Side-chain swaps in a nanobody against a Pseudotabrizicola Hpt domain

The nanobody covered a helical surface of an Hpt domain-containing protein from Pseudotabrizicola, where nonpolar side chains lay among acidic and small polar ones. All structures and effects below came from a structure prediction model, and real binding may differ.

Target sequence: MIDWQIANDLKQAIGPEVFEEVVTVFFQETDSTLNRLLGATTADAMKSELHFMKGSALNLGFSDLAQICQRLESRAEAGESDLPLAQVKTIYSASQDEFSRRRAEMIA

Starting nanobody: QVQLVESGGGLVQAGGSLRLSCAASGSISRFLVMGWYRQAPGKQRELVAAIIRNGKTFYADSVKGRFTLSRDNAKNTVYLQMNSLKPEDTAVYYCNVADGGIYWGQGTQVTVSS

Folding the sequences together gives this model.
């Protein structure tokens, strides 16, 4: 679910103190974006929220989340608005759980 | 791909001020984090200042109270205002961005004479 090379490379580049706050901001923003996505009624609104979430997910190595966002973004770009958006919530929740379990391994 | 161009470096007397700019090729409001790092000859690159998308800033202890980081989203530019400069601030200053990868500018030289 998570490309840990990307997450570790980010931590090394920006330092552990900045990295911890980046993670906090990522979860806060993704929660908000997901709420807007699940309430969206037009393909354009869905596309916009999926695009933002994909970009944020890539920064932290949330590869499965980025992949589902990309697939659904492509369908929204084609004008589809009847999208299985609950899959985004499911993948995000599972990725969040994996990150929480394994982030202690990044203490160094 | 993100392109970063630093500017505003130069030679300044101790106690003086400089303002560094980092112009980005993409929308900086999208970037999760941007920062300034510096490297003096023979030393490792170190954090100077960083700003997260939510506006929270971080500063190295050695520059707190003297340096201020800001951004202009309309111009896609991050600034580092450096006041009360000291000879130990002499270094190449690099802009850094995380946006789907880690990107560095080419750097701008800051030289503080005594």
């Amino acid at each position: 679910m998570i490309d840990w090379q990307i997450a570790n490379d980010l931590k090394q580049a920006i330092g552990p103190e900045v990295f911890e706050e980046v993670v906090t901001v990522f979860f806060q923003e993704t929660d908000s974006t997901l709420n807007r996505l699940l309430g969206a009624t037009t393909a354009d609104a869905m596309k916009s929220e999926l695009h933002f979430m994909k970009g944020s997910a890539l920064n932290l190595g949330f590869s499965d989340l980025a992949q589902i966002c990309q697939r659904l973004e492509s369908r929204a770009e084609a004008g589809e608005s009847d999208l299985p958006l609950a899959q985004v919530k499911t993948i995000y929740s599972a990725s969040q759980d994996e990150f929480s379990r394994r982030r202690a391994e990044m203490i160094a | 791909q993100v392109q970063l161009v630093e500017s505003g470096g130069g030679l300044v007397q101790a106690g003086g001020s400089l303002r560094l700019s980092c112009a980005a090729s993409g929308s900086i409001s999208r970037f999760l984090v941007m920062g300034w790092y510096r490297q003096a000859p023979g030393k490792q690159r170190e954090l100077v200042a960083a700003i997260i998308r939510n506006g929270k800033t971080f500063y190295a202890d050695s520059v707190k109270g003297r340096f201020t980081l800001s951004r202009d989203n309309a111009k896609n530019t991050v600034y580092l205002q450096m006041n009360s400069l000291k000879p130990e601030d002499t270094a190449v200053y690099y802009c850094n961005v995380a946006d789907g990868g880690i990107y560095w500018g080419q750097g701008t030289q800051v030289t503080v004479s005594s």

Residues were numbered sequentially along each chain, without an antibody numbering scheme. At the outset, the binder's CDR1 met target I14, V22 and N59, its CDR2 lay along target E17 to E29 and reached F52 and S56, and its CDR3 touched target D9, L10, A13 and N59. Each step made one or more swaps in the binder and was compared with the working design, the best so far.

The first step, L32G + R53T + A98Y, ranked far worse. In CDR1, L32 had rested against target V22 and N59. In CDR2, R53 had formed a salt bridge with target E29, lain against F52 and hydrogen-bonded to S56. Neither replacement kept a steady contact. New contacts from Y98 in CDR3 to target L10 and N59, and from binder F31 to target V25, F26 and E29, evidently did not compensate.

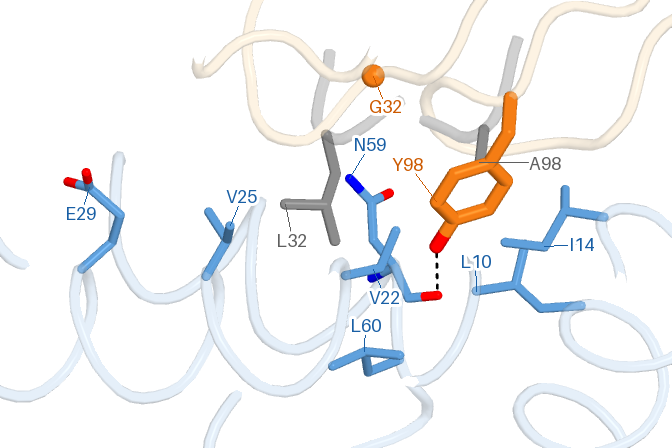
A98Y and L32G near target L10, V22 and N59, with old side chains gray, new ones orange and target residues blue. Dashes in these pictures mark polar contacts in a single prediction; the text follows the consensus of the predictions, so the two can differ.

G100A, in CDR3, left the ranking essentially unchanged and was not kept. Alanine made the same hydrogen bond to target N59 as glycine had, through the binder's backbone, so this bond did not appear to require glycine.

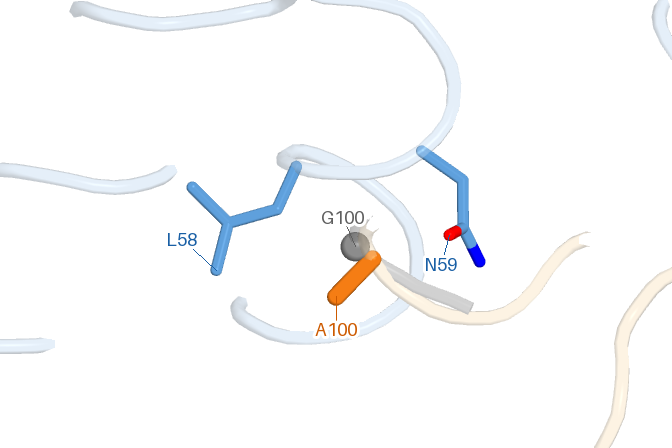
G100A beside target L58 and N59.

For L32T + I52R + G100A, the predicted effect was strongly negative, and the model could not place the binder with confidence. L32 and the CDR2 residue I52 had together covered target V18, V22 and V25. Because G100A alone had been neutral, the likely cause was putting a polar or charged group, or both, against these valines.

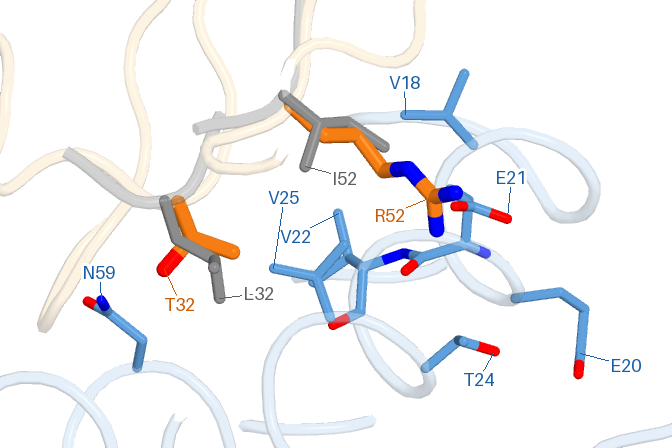
I52R and L32T, overlaid on the earlier design's pose, near target V18, E21, V22 and V25.

D99T had no appreciable predicted effect and was set aside. Both side chains at this CDR3 position only grazed target N59, so removing the negative charge changed little at the interface.

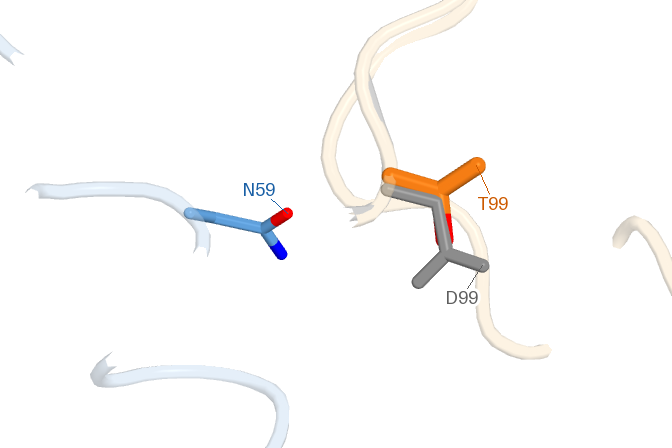
D99T beside target N59.

F58L ranked better and entered the working design. The CDR2 phenylalanine had lain against target E17, V18 and E21, whereas leucine touched only the glutamates. Binder I52 also lost target V18, but framework residues L47 and W104 gained contact with target V18 and A13, respectively. The smaller side chain may have let the framework settle closer to the helices.

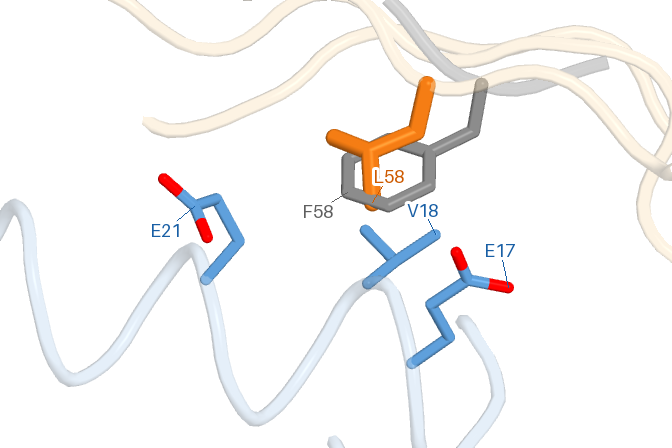
Binder F58L with target E17, V18 and E21.

With A98L, the ranking stayed about level, and the swap was not adopted. Leucine pressed against target L10 and N59, which alanine had scarcely reached. However, binder V33, I52 and I102 lost their respective contacts with target I14, V22 and D9, perhaps cancelling the gain.

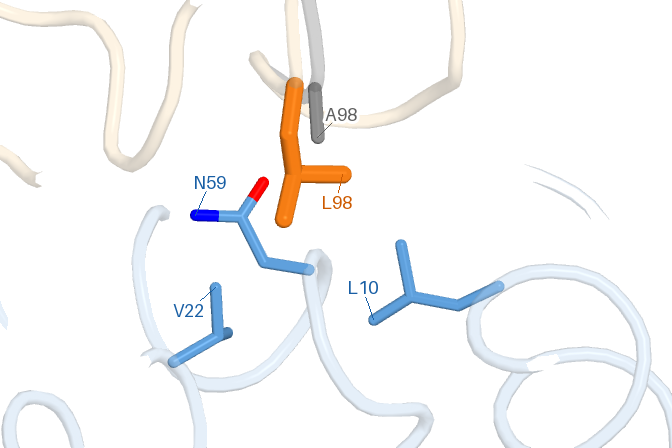
A98L among target L10, V22 and N59.

G100E made no clear difference either, so glycine stayed. Glutamate preserved the backbone hydrogen bond to target N59 and added contact with target G55 and L58, but the extra surface brought no predicted benefit here.

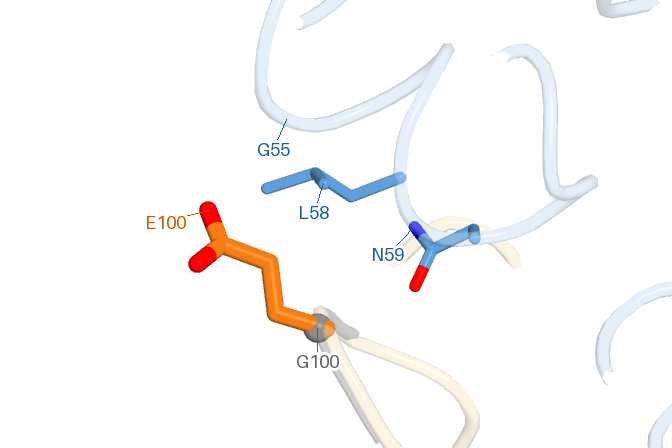
G100E with target G55, L58 and N59.

The predicted effect of L32M + D99H + G100E was positive, and all three swaps were carried forward. The long, flexible methionine kept leucine's contacts with target V22 and N59 and also reached F26, S56 and L60. H99 still only brushed target N59, and E100 retained the backbone bond. Methionine was thus the most plausible contributor, although it was never tested alone.

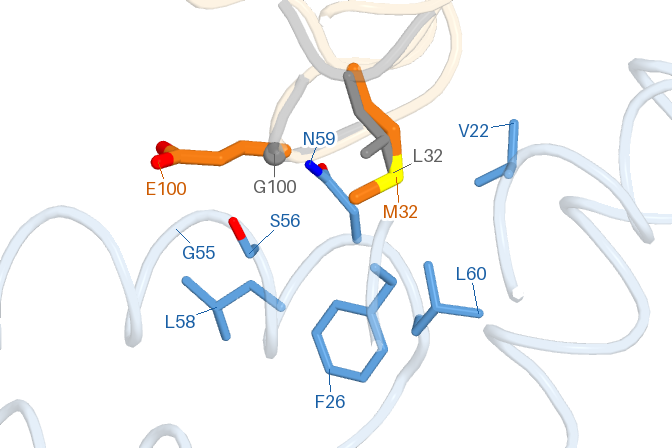
L32M and G100E near target V22, F26, G55, S56, L58, N59 and L60.

A98L, applied to this new working design, ranked better and was retained. Where alanine had made little contact, leucine now met target V22 as well as L10 and N59. Binder M32 gave up target S56 and N59, and binder V33 shifted from target V22 to V18. The neighboring side chains seemed to share this largely nonpolar patch differently, which could explain why a previously neutral swap now helped.

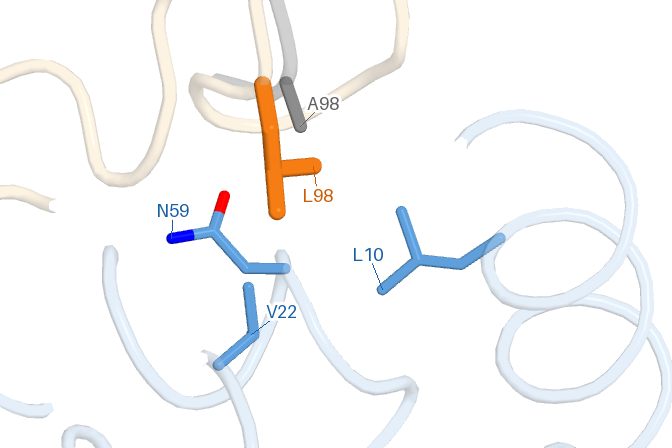
A98L with target L10, V22 and N59.

E100D ranked worse. Aspartate carried the same charge on a shorter side chain, but it lost the contacts with target G55 and L58, and the backbone bond to target N59 passed to binder H99. Further away, binder M32 slipped from target F26 to V25, and R53 lost its bond to target S56. Since even glycine had served earlier, a shift in the pose seemed a likelier explanation than length alone.

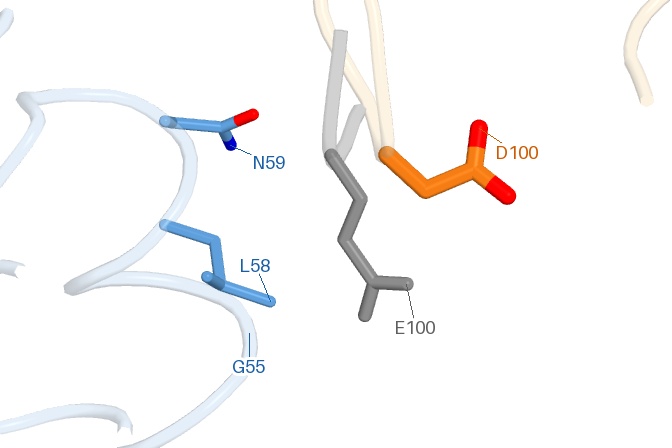
E100D beside target G55, L58 and N59.

R53K + G101Y + I102Y had a negative predicted effect. Lysine kept the salt bridge to target E29 but lacked arginine's contacts with F52 and S56, suggesting that arginine's broad guanidinium group offered more than charge. In CDR3, Y101 remained at the margin and Y102 covered target L10 and A13 as isoleucine had. No single swap could be assigned the loss.

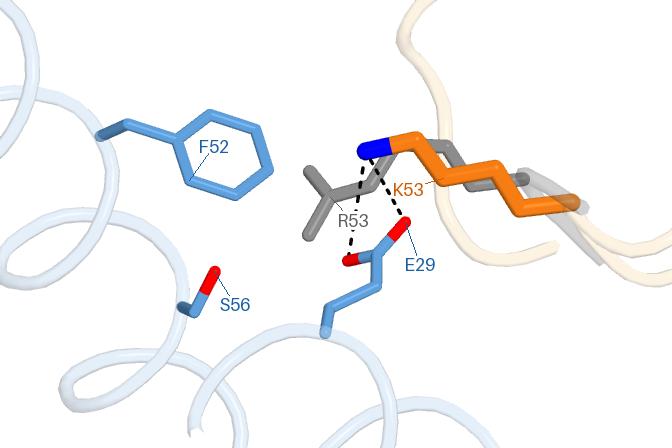
R53K with target E29, F52 and S56.

On its own, G101R also ranked worse. Like glycine, arginine hardly touched target N59, so direct contacts did not explain the result. Binder M32, R53 and E100 lost their respective contacts with target F26, S56 and G55, possibly because the loop relied on glycine's backbone flexibility.

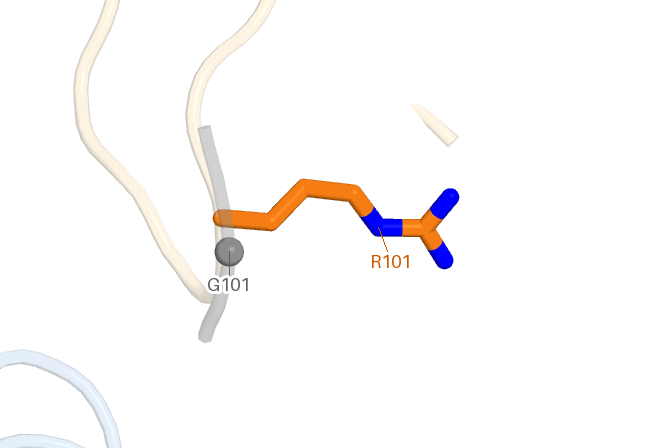
G101R, with no target residue close enough to be drawn.

The combination V33I + L58A + E100H was negative in its predicted effect. In CDR1, isoleucine extended valine's contact with target V18 to I14 and V22. Alanine, however, lost the contact binder L58 had made with target E21, and histidine kept target G55 and N59 but not target L58. These losses may have outweighed the added nonpolar packing.

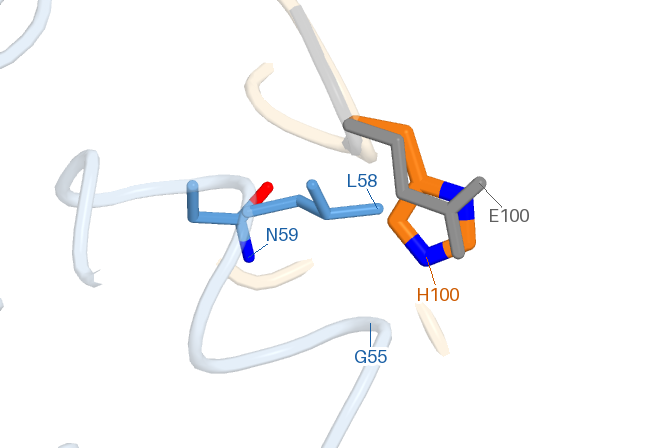
E100H with target G55, L58 and N59.

A50Y + K56E + L98F ranked far worse. In CDR2, K56 had formed a salt bridge with target E21, and glutamate put a like charge there instead, which was probably repulsive. F98 kept target L10 and N59 but lost V22, while Y50 touched target V18 just as alanine had. Charge reversal and added bulk could both have contributed.

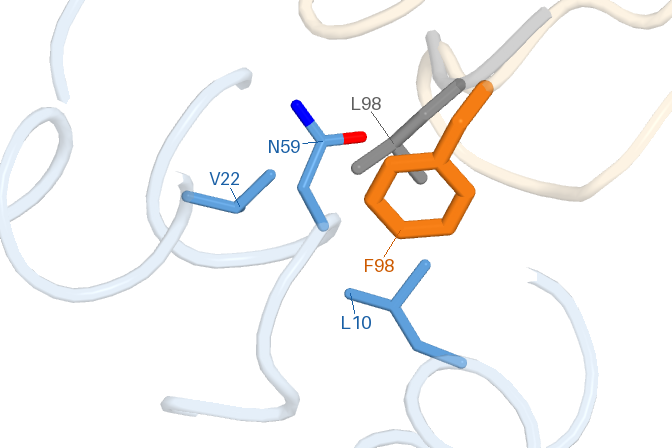
L98F among target L10, V22 and N59.

R53V alone produced a large negative predicted effect. The short, uncharged valine only skimmed target V25 and E29, forfeiting the salt bridge, the contact with F52 and the hydrogen bond to S56. Binder M32 also lost target F26. This step isolated R53 as an important anchor in the model.

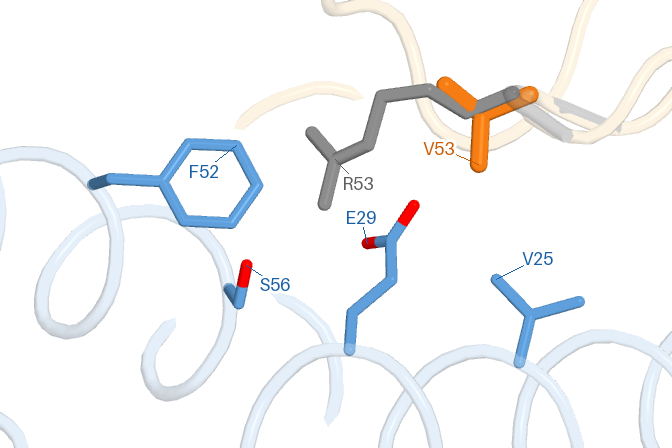
R53V near target V25, E29, F52 and S56.

R53Q ranked worse, though less severely. Glutamine was longer than valine and able to hydrogen-bond, yet it made only glancing contact with target V25 and F52 and could not replace the salt bridge. Polarity without arginine's charge and reach appeared insufficient.

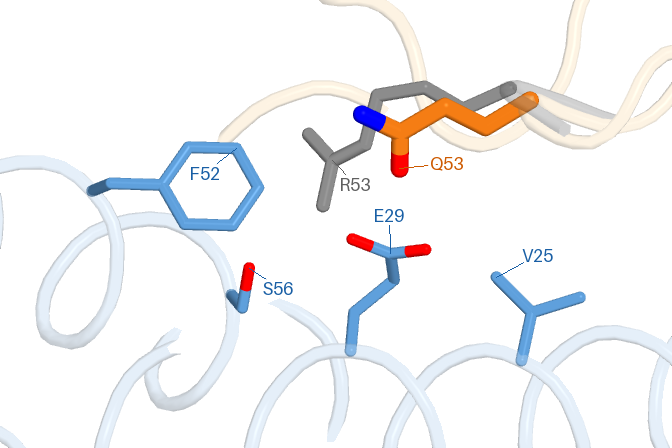
R53Q near target V25, E29, F52 and S56.

For L98H, the predicted effect was strongly negative. Histidine still touched target L10 and N59 and gained a hydrogen bond to the N59 backbone, but it lost V22, and binder E100 came away from target G55 and L58. Tyrosine and phenylalanine had likewise missed V22, suggesting that flat rings fitted this site less well than a branched aliphatic side chain.

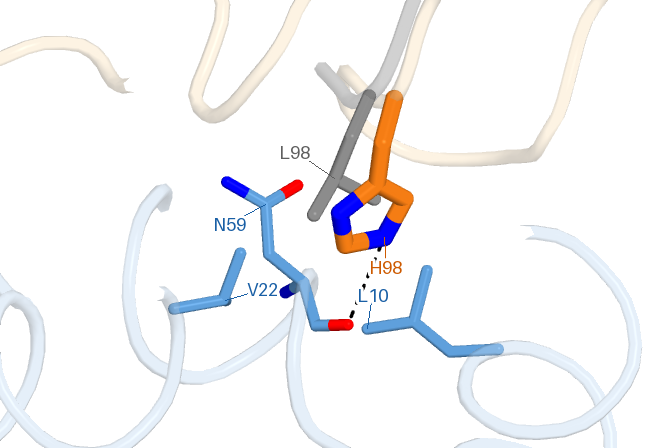
L98H among target L10, V22 and N59.

E100Y ranked worse. Tyrosine kept the backbone bond to target N59 and the contact with G55 but, like histidine, failed to engage target L58. Binder M32 again lost target F26, so the ring may have disturbed the fit beyond its own position.

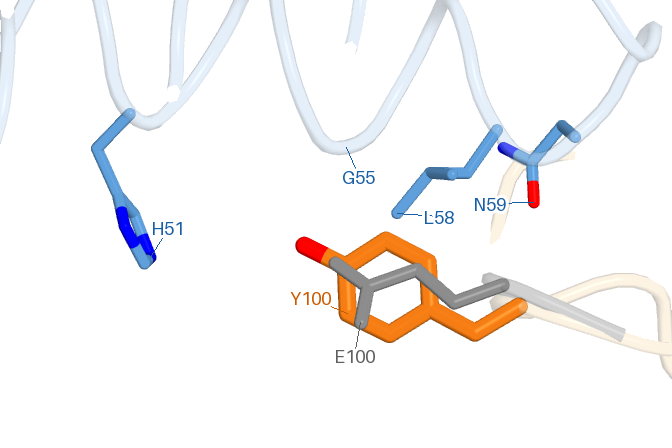
E100Y with target H51, G55, L58 and N59.

The best design overall carried L32M + F58L + A98L + D99H + G100E. It ranked far better than the starting nanobody, and its interface was predicted with confidence.

Final nanobody: QVQLVESGGGLVQAGGSLRLSCAASGSISRFMVMGWYRQAPGKQRELVAAIIRNGKTLYADSVKGRFTLSRDNAKNTVYLQMNSLKPEDTAVYYCNVLHEGIYWGQGTQVTVSS

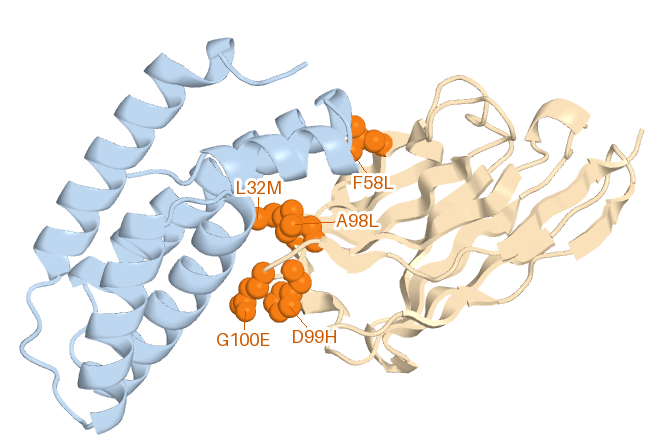
The final complex, with the target pale blue, the binder pale orange and side chains that differ from the start shown as orange spheres.

Taken together, the predictions favored a binder with a nonpolar center and positive charges facing the target's glutamates. Arginine at binder position 53 engaged target E29, F52 and S56 as no replacement did. Leucine at 98 fitted among target L10, V22 and N59, although it helped only after methionine, which reached target F26, had been introduced at 32 along with two CDR3 swaps. Leucine was preferred to phenylalanine at binder position 58. Isoleucine at 52, over target V25, and lysine at 56, paired with target E21, also looked worth preserving, though both were changed only in combinations.

In CDR3, the predictions favored glycine at 101 and, in the final setting, glutamate over aspartate or tyrosine at 100, with its backbone bonded to target N59. Position 99 appeared tolerant. They disfavored replacing R53 or putting a ring at 98 and, less certainly, small or polar residues at 32, a charge at 52 and an acidic residue opposite target E21.